# Shaping a minibinder against an RCK domain

A phenylalanine, with a second one right beside it, marked a hydrophobic patch bordered by charged residues on the target, an RCK N-terminal domain-containing protein from Halobacteriales. A 74-residue minibinder faced this patch with its first and third helices. All structures and binding changes described here were computed, not measured.

Target sequence: MHIIIVGAGDVGPPLLGLATQSGDDVVVIEQDETQAQAIANNYDCMILNADARRRSVLKEAGAGRANTLITTTQMDAINFFVCMLGSELDIPNISSVLHRVEHHELFSKMGVNVMESPHHLAANALYRTAQHPPIKGYMKIQGGAEVF

Starting binder: SLEDLVQDLIPLLPRATDVDNPNDLKATVEARIREYRARALARASSDEQARKVDAQLKNIEAFFEEVVDALEAA

Predicted starting complex, target first:
Amino acid sequence: MHIIIVGAGDVGPPLLGLATQSGDDVVVIEQDETQAQAIANNYDCMILNADARRRSVLKEAGAGRANTLITTTQMDAINFFVCMLGSELDIPNISSVLHRVEHHELFSKMGVNVMESPHHLAANALYRTAQHPPIKGYMKIQGGAEVF
Amino acid sequence: SLEDLVQDLIPLLPRATDVDNPNDLKATVEARIREYRARALARASSDEQARKVDAQLKNIEAFFEEVVDALEAA
């Protein structure tokens, strides 16, 4: 499977690890030279230190043969634009991280699969434990140990 | 529908990376949103519906302006 990954944010490196371990053909586009070098040193993939907002960069990454484009930058606006370029280049599967929930509908209407950022997912999960504390088990809270 | 507006705006933005003037793109996006706003608000069935449509359009406008601004940073 040919996968283009844009950005080396929090989600990018773990995703890259999964894809390279599965034997996928991965091209990473990262504009920051330091991040691009770190990826090149740690992963078996093609890296383009370039601006994914340019159509020519996506074509160089293999957009004409890509199965999937995934955008993981820190800015929803950049992710949205790159996703639009991928759609114009007929990439069949396009996914993006989402940082602001009010942008969800905009990405979805473009046919982009969106995933809330790890930070937002974690925050929701943590707050849910405050609303509905897990039943830790009176035994887990030392009830059984105290009886000894 | 707002879906129609977004679908109409999407093809305009990729061409900006191949053109030399993002300000023309901004003006084009603003004009398309203005046209759609007039139609959408004219069709609103209540004051509450009109406020919801207007709020949604303002969110769309703000986001596309962010996208155009991100293009100018290139």
């Amino acid at each position: 499977m040919h996968i283009i990954i844009v950005g080396a944010g929090d989600v990018g490196p773990p995703l890259l690890g999964l894809a390279t371990q599965s034997g996928d053909d991965v091209v990473v586009i990262e504009q920051d030279e330091t991040q691009a070098q770190a990826i090149a040193n740690n992963y078996d993939c093609m890296i383009l230190n370039a601006d994914a907002r340019r159509r020519s960069v996506l074509k160089e990454a293999g957009a004409g043969r890509a199965n999937t484009l995934i955008t993981t930058t820190q800015m929803d606006a950049i992710n949205f634009f790159v996703c639009m370029l991928g759609s114009e280049l007929d990439i069949p599967n396009i996914s993006s991280v989402l940082h602001r929930v009010e942008h969800h509908e905009l990405f979805s209407k473009m046919g982009v699969n969106v995933m809330e950022s790890p930070h937002h997912l974690a925050a929701n999960a943590l707050y849910r434990t405050a609303q509905h504390p897990p039943i830790k088990g009176y035994m887990k809270i030392q009830g059984g140990a105290e009886v000894f | 529908s707002l879906e129609d507006l977004v679908q109409d705006l999407i093809p305009l933005l990729p061409r900006a990376t191949d053109v030399d003037n993002p300000n023309d793109l901004k003006a084009t996006v603003e004009a398309r949103i203005r046209e759609y706003r007039a139609r959408a608000l004219a069709r609103a069935s209540s004051d509450e519906q009109a406020r919801k449509v207007d709020a949604q359009l303002k969110n769309i406008e703000a986001f596309f302006e962010e996208v155009v601004d991100a293009l100018e940073a290139a």

Each mutant was made from, and compared with, the best design so far, called the parent.

## Mutant 1: Q7R, R15S, F63Y, E66D

Together, Q7R, R15S, F63Y and E66D were predicted to be damaging. In the parent, F63 of helix 3 nestled among target D76, A77, F80, H103 and L106, and binder E66 formed a salt bridge with target R100. Binder Q7 and R15 made little or no contact. The mutant could not be placed reliably, so a poorly accommodated hydroxyl and a shortened acid were only possible explanations.

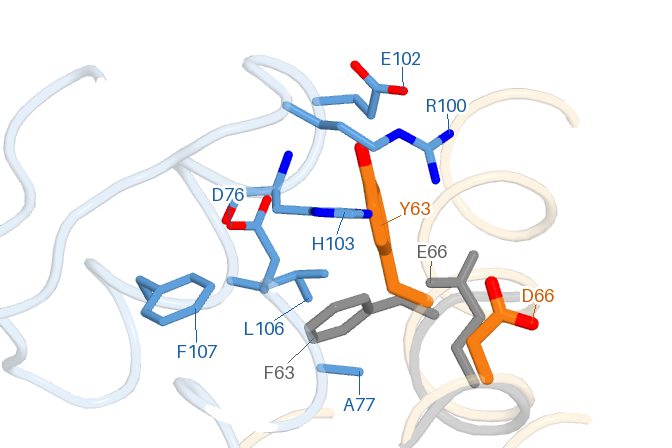
F63Y and E66D overlaid on the parent's pose near target D76, R100 and H103, with old side chains gray, new ones orange and target residues blue. Each close-up shows one of several predicted models, with close polar atoms joined by dashes; a bond that most other predictions lack is treated as absent in the text.

## Mutant 2: V6I, Q56R, K58D, E66Q

Predicted affinity rose with V6I, Q56R, K58D and E66Q, and this mutant became the parent. On helix 1, I6 rested against target L106 and K109, which the smaller valine had only grazed. On helix 3, R56 gained a salt bridge to target E105, and N59 met target E102. Binder position 58 stayed out of contact, while Q66 gave up the bridge to target R100. The new contacts may have outweighed that loss, but no substitution was tested alone.

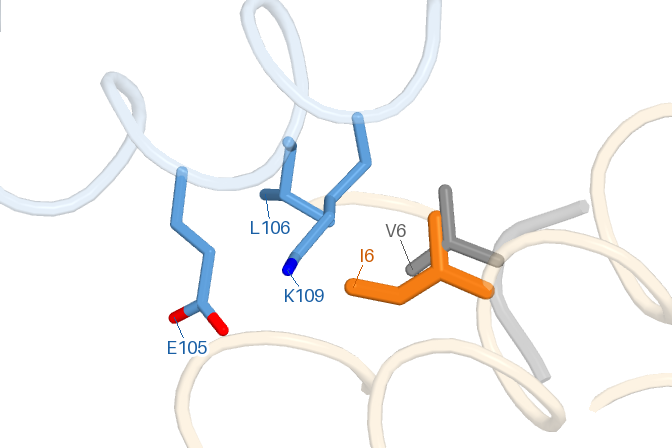
V6I beside target E105, L106 and K109.

## Mutant 3: N59K

N59K was expected to hurt binding. The parent's asparagine, on helix 3, lay against target E102 and hydrogen-bonded to its backbone. Lysine might seem a natural partner for glutamate, yet it yielded no dependable pose. Its length or charge perhaps fitted this spot poorly.

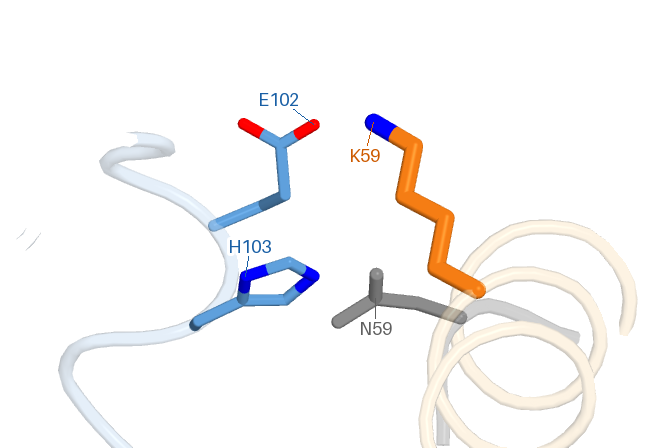
N59K near target E102 and H103.

## Mutant 4: Q7L, L13Y, I60Y, V67N

Computed binding went down sharply with Q7L, L13Y, I60Y and V67N. Binder Q7 had hydrogen-bonded to the backbone of target K109, and binder I60 had brushed target L106. Between them, binder L13 and V67 had covered target A77, F80, F81 and M84. The new arrangement was uncertain, but leucine has no side-chain hydrogen bond to offer, and polar groups probably suited the hydrophobic patch badly.

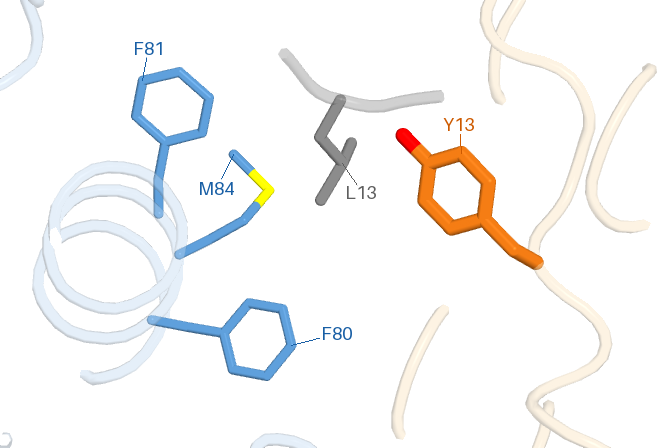
L13Y overlaid on the parent's pose by target F80, F81 and M84.

## Mutant 5: E3M, F63H

The pair E3M and F63H was predicted to be very harmful. Methionine removed the helix 1 charge that had paired with target K109, while histidine offered a smaller, more polar ring to the pocket around target F80 and L106. Either could have mattered, and no trustworthy complex emerged.

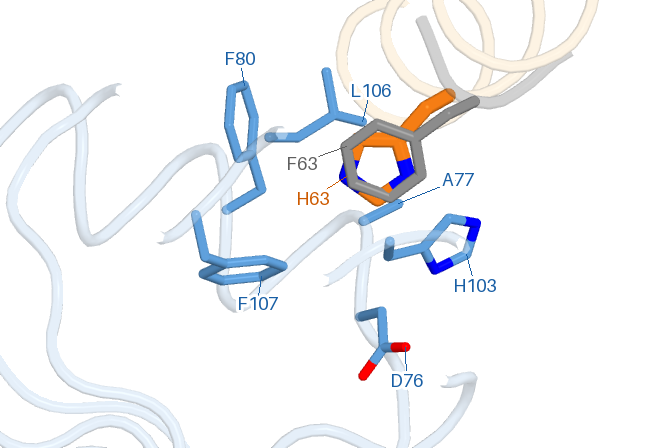
F63H among target A77, F80, H103 and L106.

## Mutant 6: L2V, E3L, I10V, I60N

With L2V, E3L, I10V and I60N, predicted affinity fell. Binder L2 and I60 had made little or no contact, but E3L again removed the acid facing target K109, and I10V shortened a side chain lying on target F80 and M110. The pose was unresolved, leaving these causes tentative.

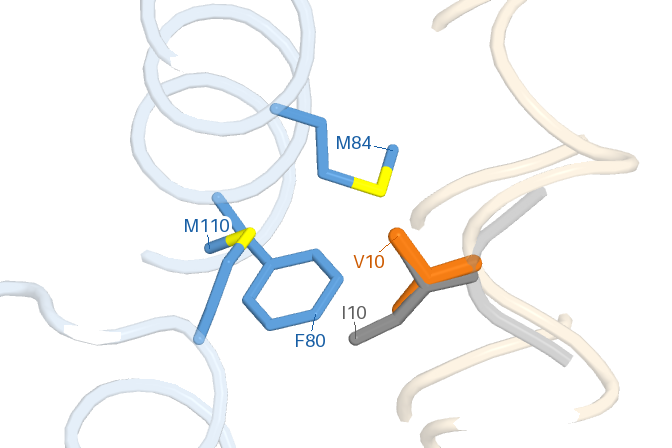
I10V by target F80, M84 and M110.

## Mutant 7: P14R, A70V

P14R and A70V were jointly predicted to be advantageous, and both were carried forward. Binder V70 kept alanine's backbone hydrogen bond to target R53 and added packing against target R53, A77, I78 and F81. Binder R14 retained proline's contact with target M84 but not E88, and binder L13 lost touch with target F80. Valine may have filled spare room, though removing a proline from helix 1 could also have helped.

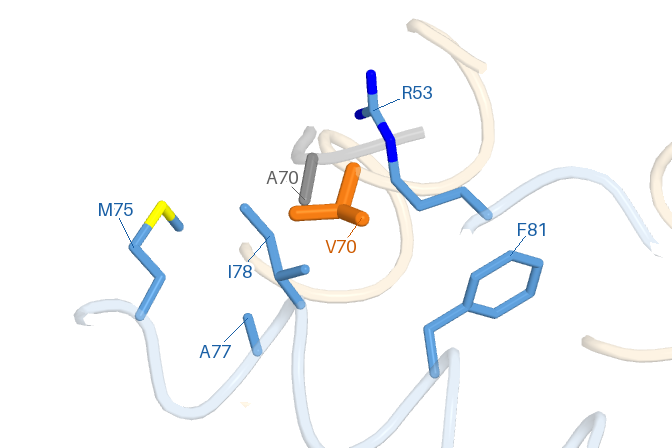
A70V amid target R53, A77, I78 and F81.

## Mutant 8: Q66I

Q66I sent computed binding down. Isoleucine settled against target A77, which glutamine had only skimmed, but binder V70, a helical turn away, lost its own contact with that alanine. The new contact may have displaced a more useful one.

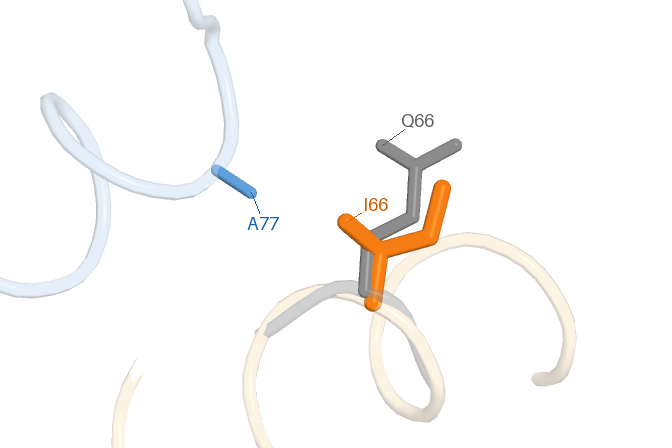
Q66I next to target A77.

## Mutant 9: L2R, F63W

L2R with F63W was expected to hurt binding badly. Binder L2 had only grazed target E105, whereas binder F63 had been enclosed by target residues including F80, H103, L106 and F107. Tryptophan was plausibly too large for that pocket, although no reliable pose was available to show it.

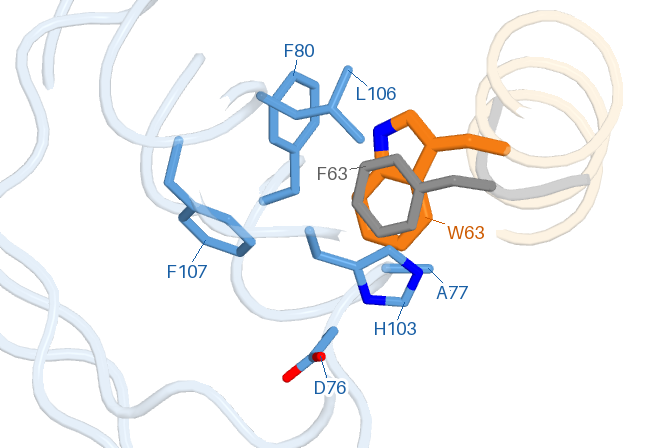
F63W among target F80, H103, L106 and F107.

## Mutant 10: I60A, V70L

Predicted affinity fell with I60A and V70L. Binder A60 no longer reached target L106. Binder L70 still touched target A77 and I78, but lost target F81 and both the packing and the hydrogen bond with target R53, which also parted from binder A74. Leucine's longer reach may have nudged the end of helix 3 away.

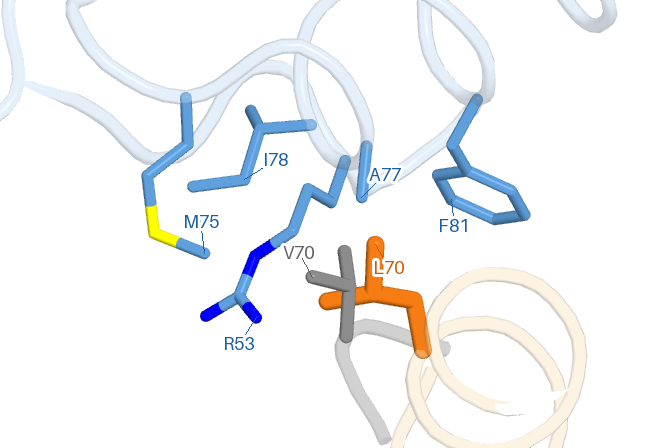
V70L near target R53, A77, I78 and F81.

## Mutant 11: L71M

L71M was predicted to be helpful and entered the parent. Like leucine, methionine at the end of helix 3 leaned on target F81, while binder V70 lost its packing with target R53. The contacts did not explain the gain, though a flexible side chain may have fitted the ring better.

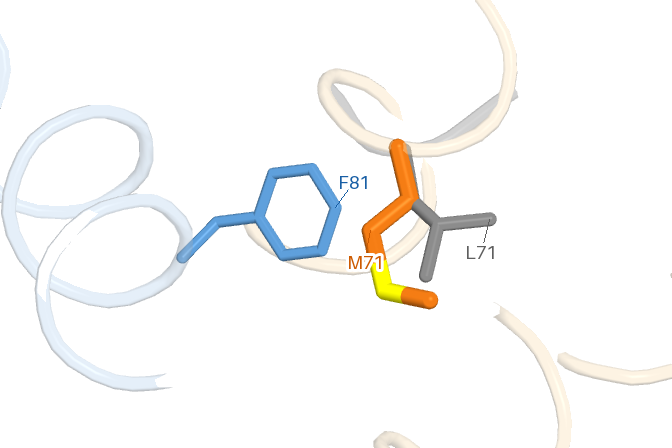
L71M beside target F81.

## Mutant 12: Q7W, Q66M, V70Y, M71Y

Combining Q7W, Q66M, V70Y and M71Y was predicted to be severely damaging. Large rings replaced the glutamine bonded to the backbone of target K109, the valine against target A77 and I78, and the methionine on target F81. Binder Q66 had been marginal to the interface. Crowding was a plausible cause, but the mutant's placement remained uncertain.

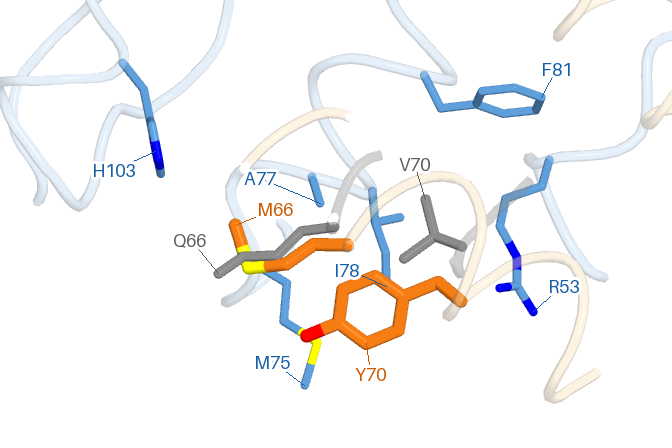
V70Y and Q66M near target R53, A77, I78 and H103.

## Mutant 13: P11G

Computed binding went up with P11G, which was kept. Neither residue made lasting contact with the target, so the interface offered no explanation. Proline cannot donate a backbone hydrogen bond, and its removal may have eased strain in helix 1.

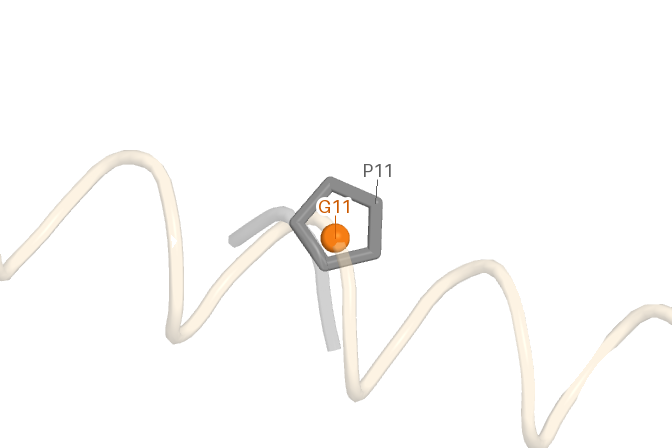
P11G, with no target residue close enough to draw.

## Mutant 14: K26R

K26R was predicted to be harmless, leaving binding about the same, and was not adopted. This helix 2 position stayed clear of the target and kept its positive charge, which probably explained the lack of effect.

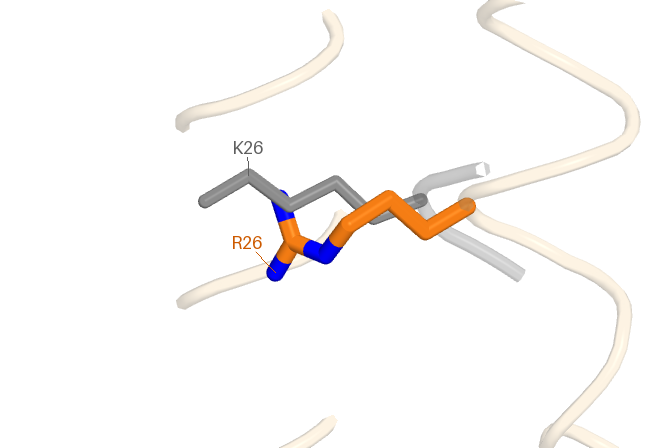
K26R, with no target residue within drawing range.

## Mutant 15: I10Q

I10Q lowered predicted affinity. On helix 1, isoleucine had lain against target F80, K109 and M110, and glutamine preserved all but the lysine contact. A polar amide is costly to bury, so it was probably a poorer partner for these aromatic and sulfur-containing side chains.

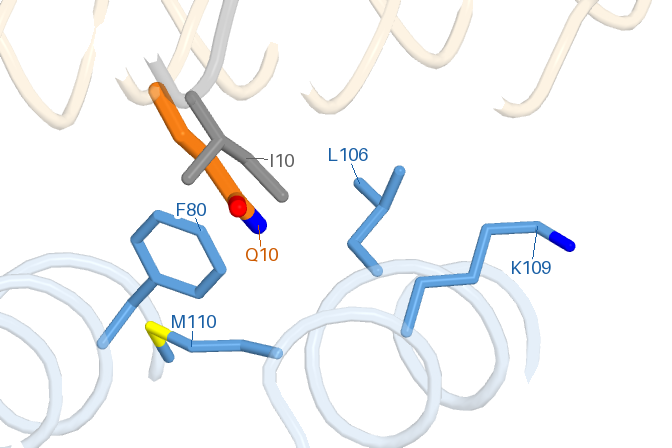
I10Q by target F80, K109 and M110.

## Mutant 16: D18N, V67F

With D18N and V67F, computed binding dropped steeply. Binder N18 traded a salt bridge with target R55 for a hydrogen bond to target E88, previously an awkward like-charged neighbor. Binder F67 kept valine's contact with target F80 but left target A77 for F81 and M84.

Elsewhere, binder Q66 and V70 gained packing, while binder I10, T17 and F64 lost contacts with target M110, R55 and F80, respectively. The bulky ring may have shifted the interface, and the lost charge may have added to the cost.

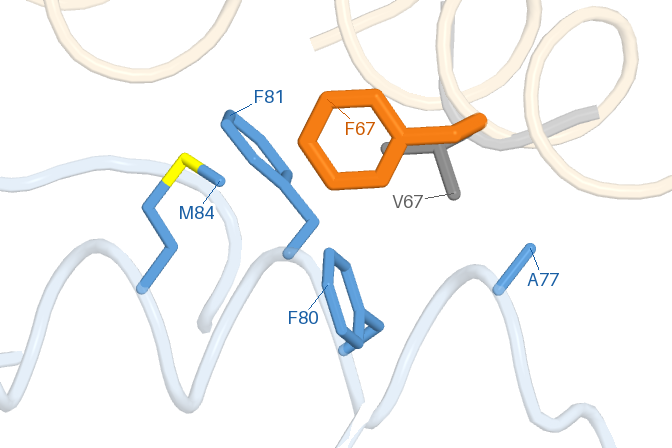
V67F facing target A77, F80, F81 and M84.

## Mutant 17: N59I

N59I was predicted to be tolerated, with little change in binding, and the parent was retained. Isoleucine still rested on target E102, and binder R56 took over the hydrogen bond to that residue's backbone. Asparagine's own bond therefore seemed replaceable, suggesting that its loss alone did not explain N59K.

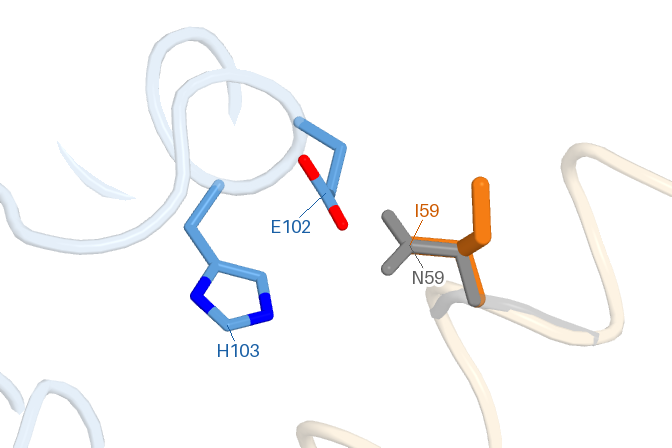
N59I near target E102 and H103.

## Mutant 18: E3D, T17K, F63R, V67I

Predicted affinity fell a long way with E3D, T17K, F63R and V67I. Binder R63 reached target E102 and still touched target H103 and L106, but abandoned the rest of the pocket, including F80. Binder D3 kept the bridge to target K109 but sat near like-charged target E105. Binder K17 exchanged threonine's hydrogen bonds for a bridge to target E88, close to positive target R55.

Although binder I67 kept valine's partners, binder I6 and F64 lost target L106 and F80, respectively. Poorer pocket filling and charge repulsion probably both contributed.

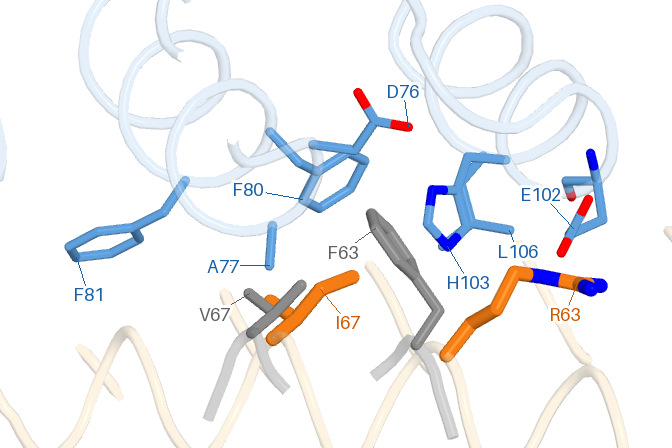
F63R and V67I near target A77, F80, E102 and L106.

## The final design

Mutant 13 was the best overall, with predicted binding far better than the start and a confidently modelled interface. It carried V6I, P11G, P14R, Q56R, K58D, E66Q, A70V and L71M.

Final binder: SLEDLIQDLIGLLRRATDVDNPNDLKATVEARIREYRARALARASSDEQARKVDARLDNIEAFFEQVVDVMEAA

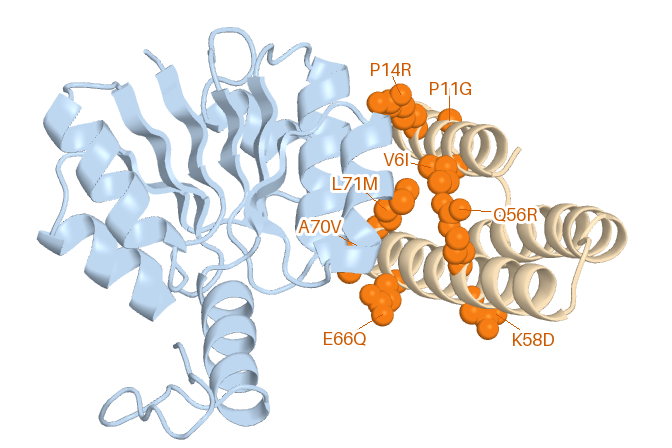
The final complex, with the target pale blue, the binder pale orange and side chains that differ from the start as orange spheres.

## What this target wanted

The predictions favored a closely fitted hydrophobic center. Binder F63 occupied the pocket around target F80, H103, L106 and F107, supported by binder I10, F64 and V67. Every mutant replacing F63 fared worse, though each carried other substitutions. Moderately sized nonpolar side chains extended this surface: isoleucine at binder position 6, leucine at 13, valine at 70 and methionine at 71. Single substitutions directly supported I10 over glutamine, M71 over leucine and, away from the interface, G11 over proline.

Around the rim, the favored design paired binder E3, D18 and R56 with target K109, R55 and E105, respectively, and used binder Q7, T17 and N59 for hydrogen bonds. The predictions argued against lysine at binder position 59 and isoleucine at 66. Less directly, they disfavored polar groups in the hydrophobic center, loss of the rim's acids, and anything much bulkier than valine at binder positions 67 and 70.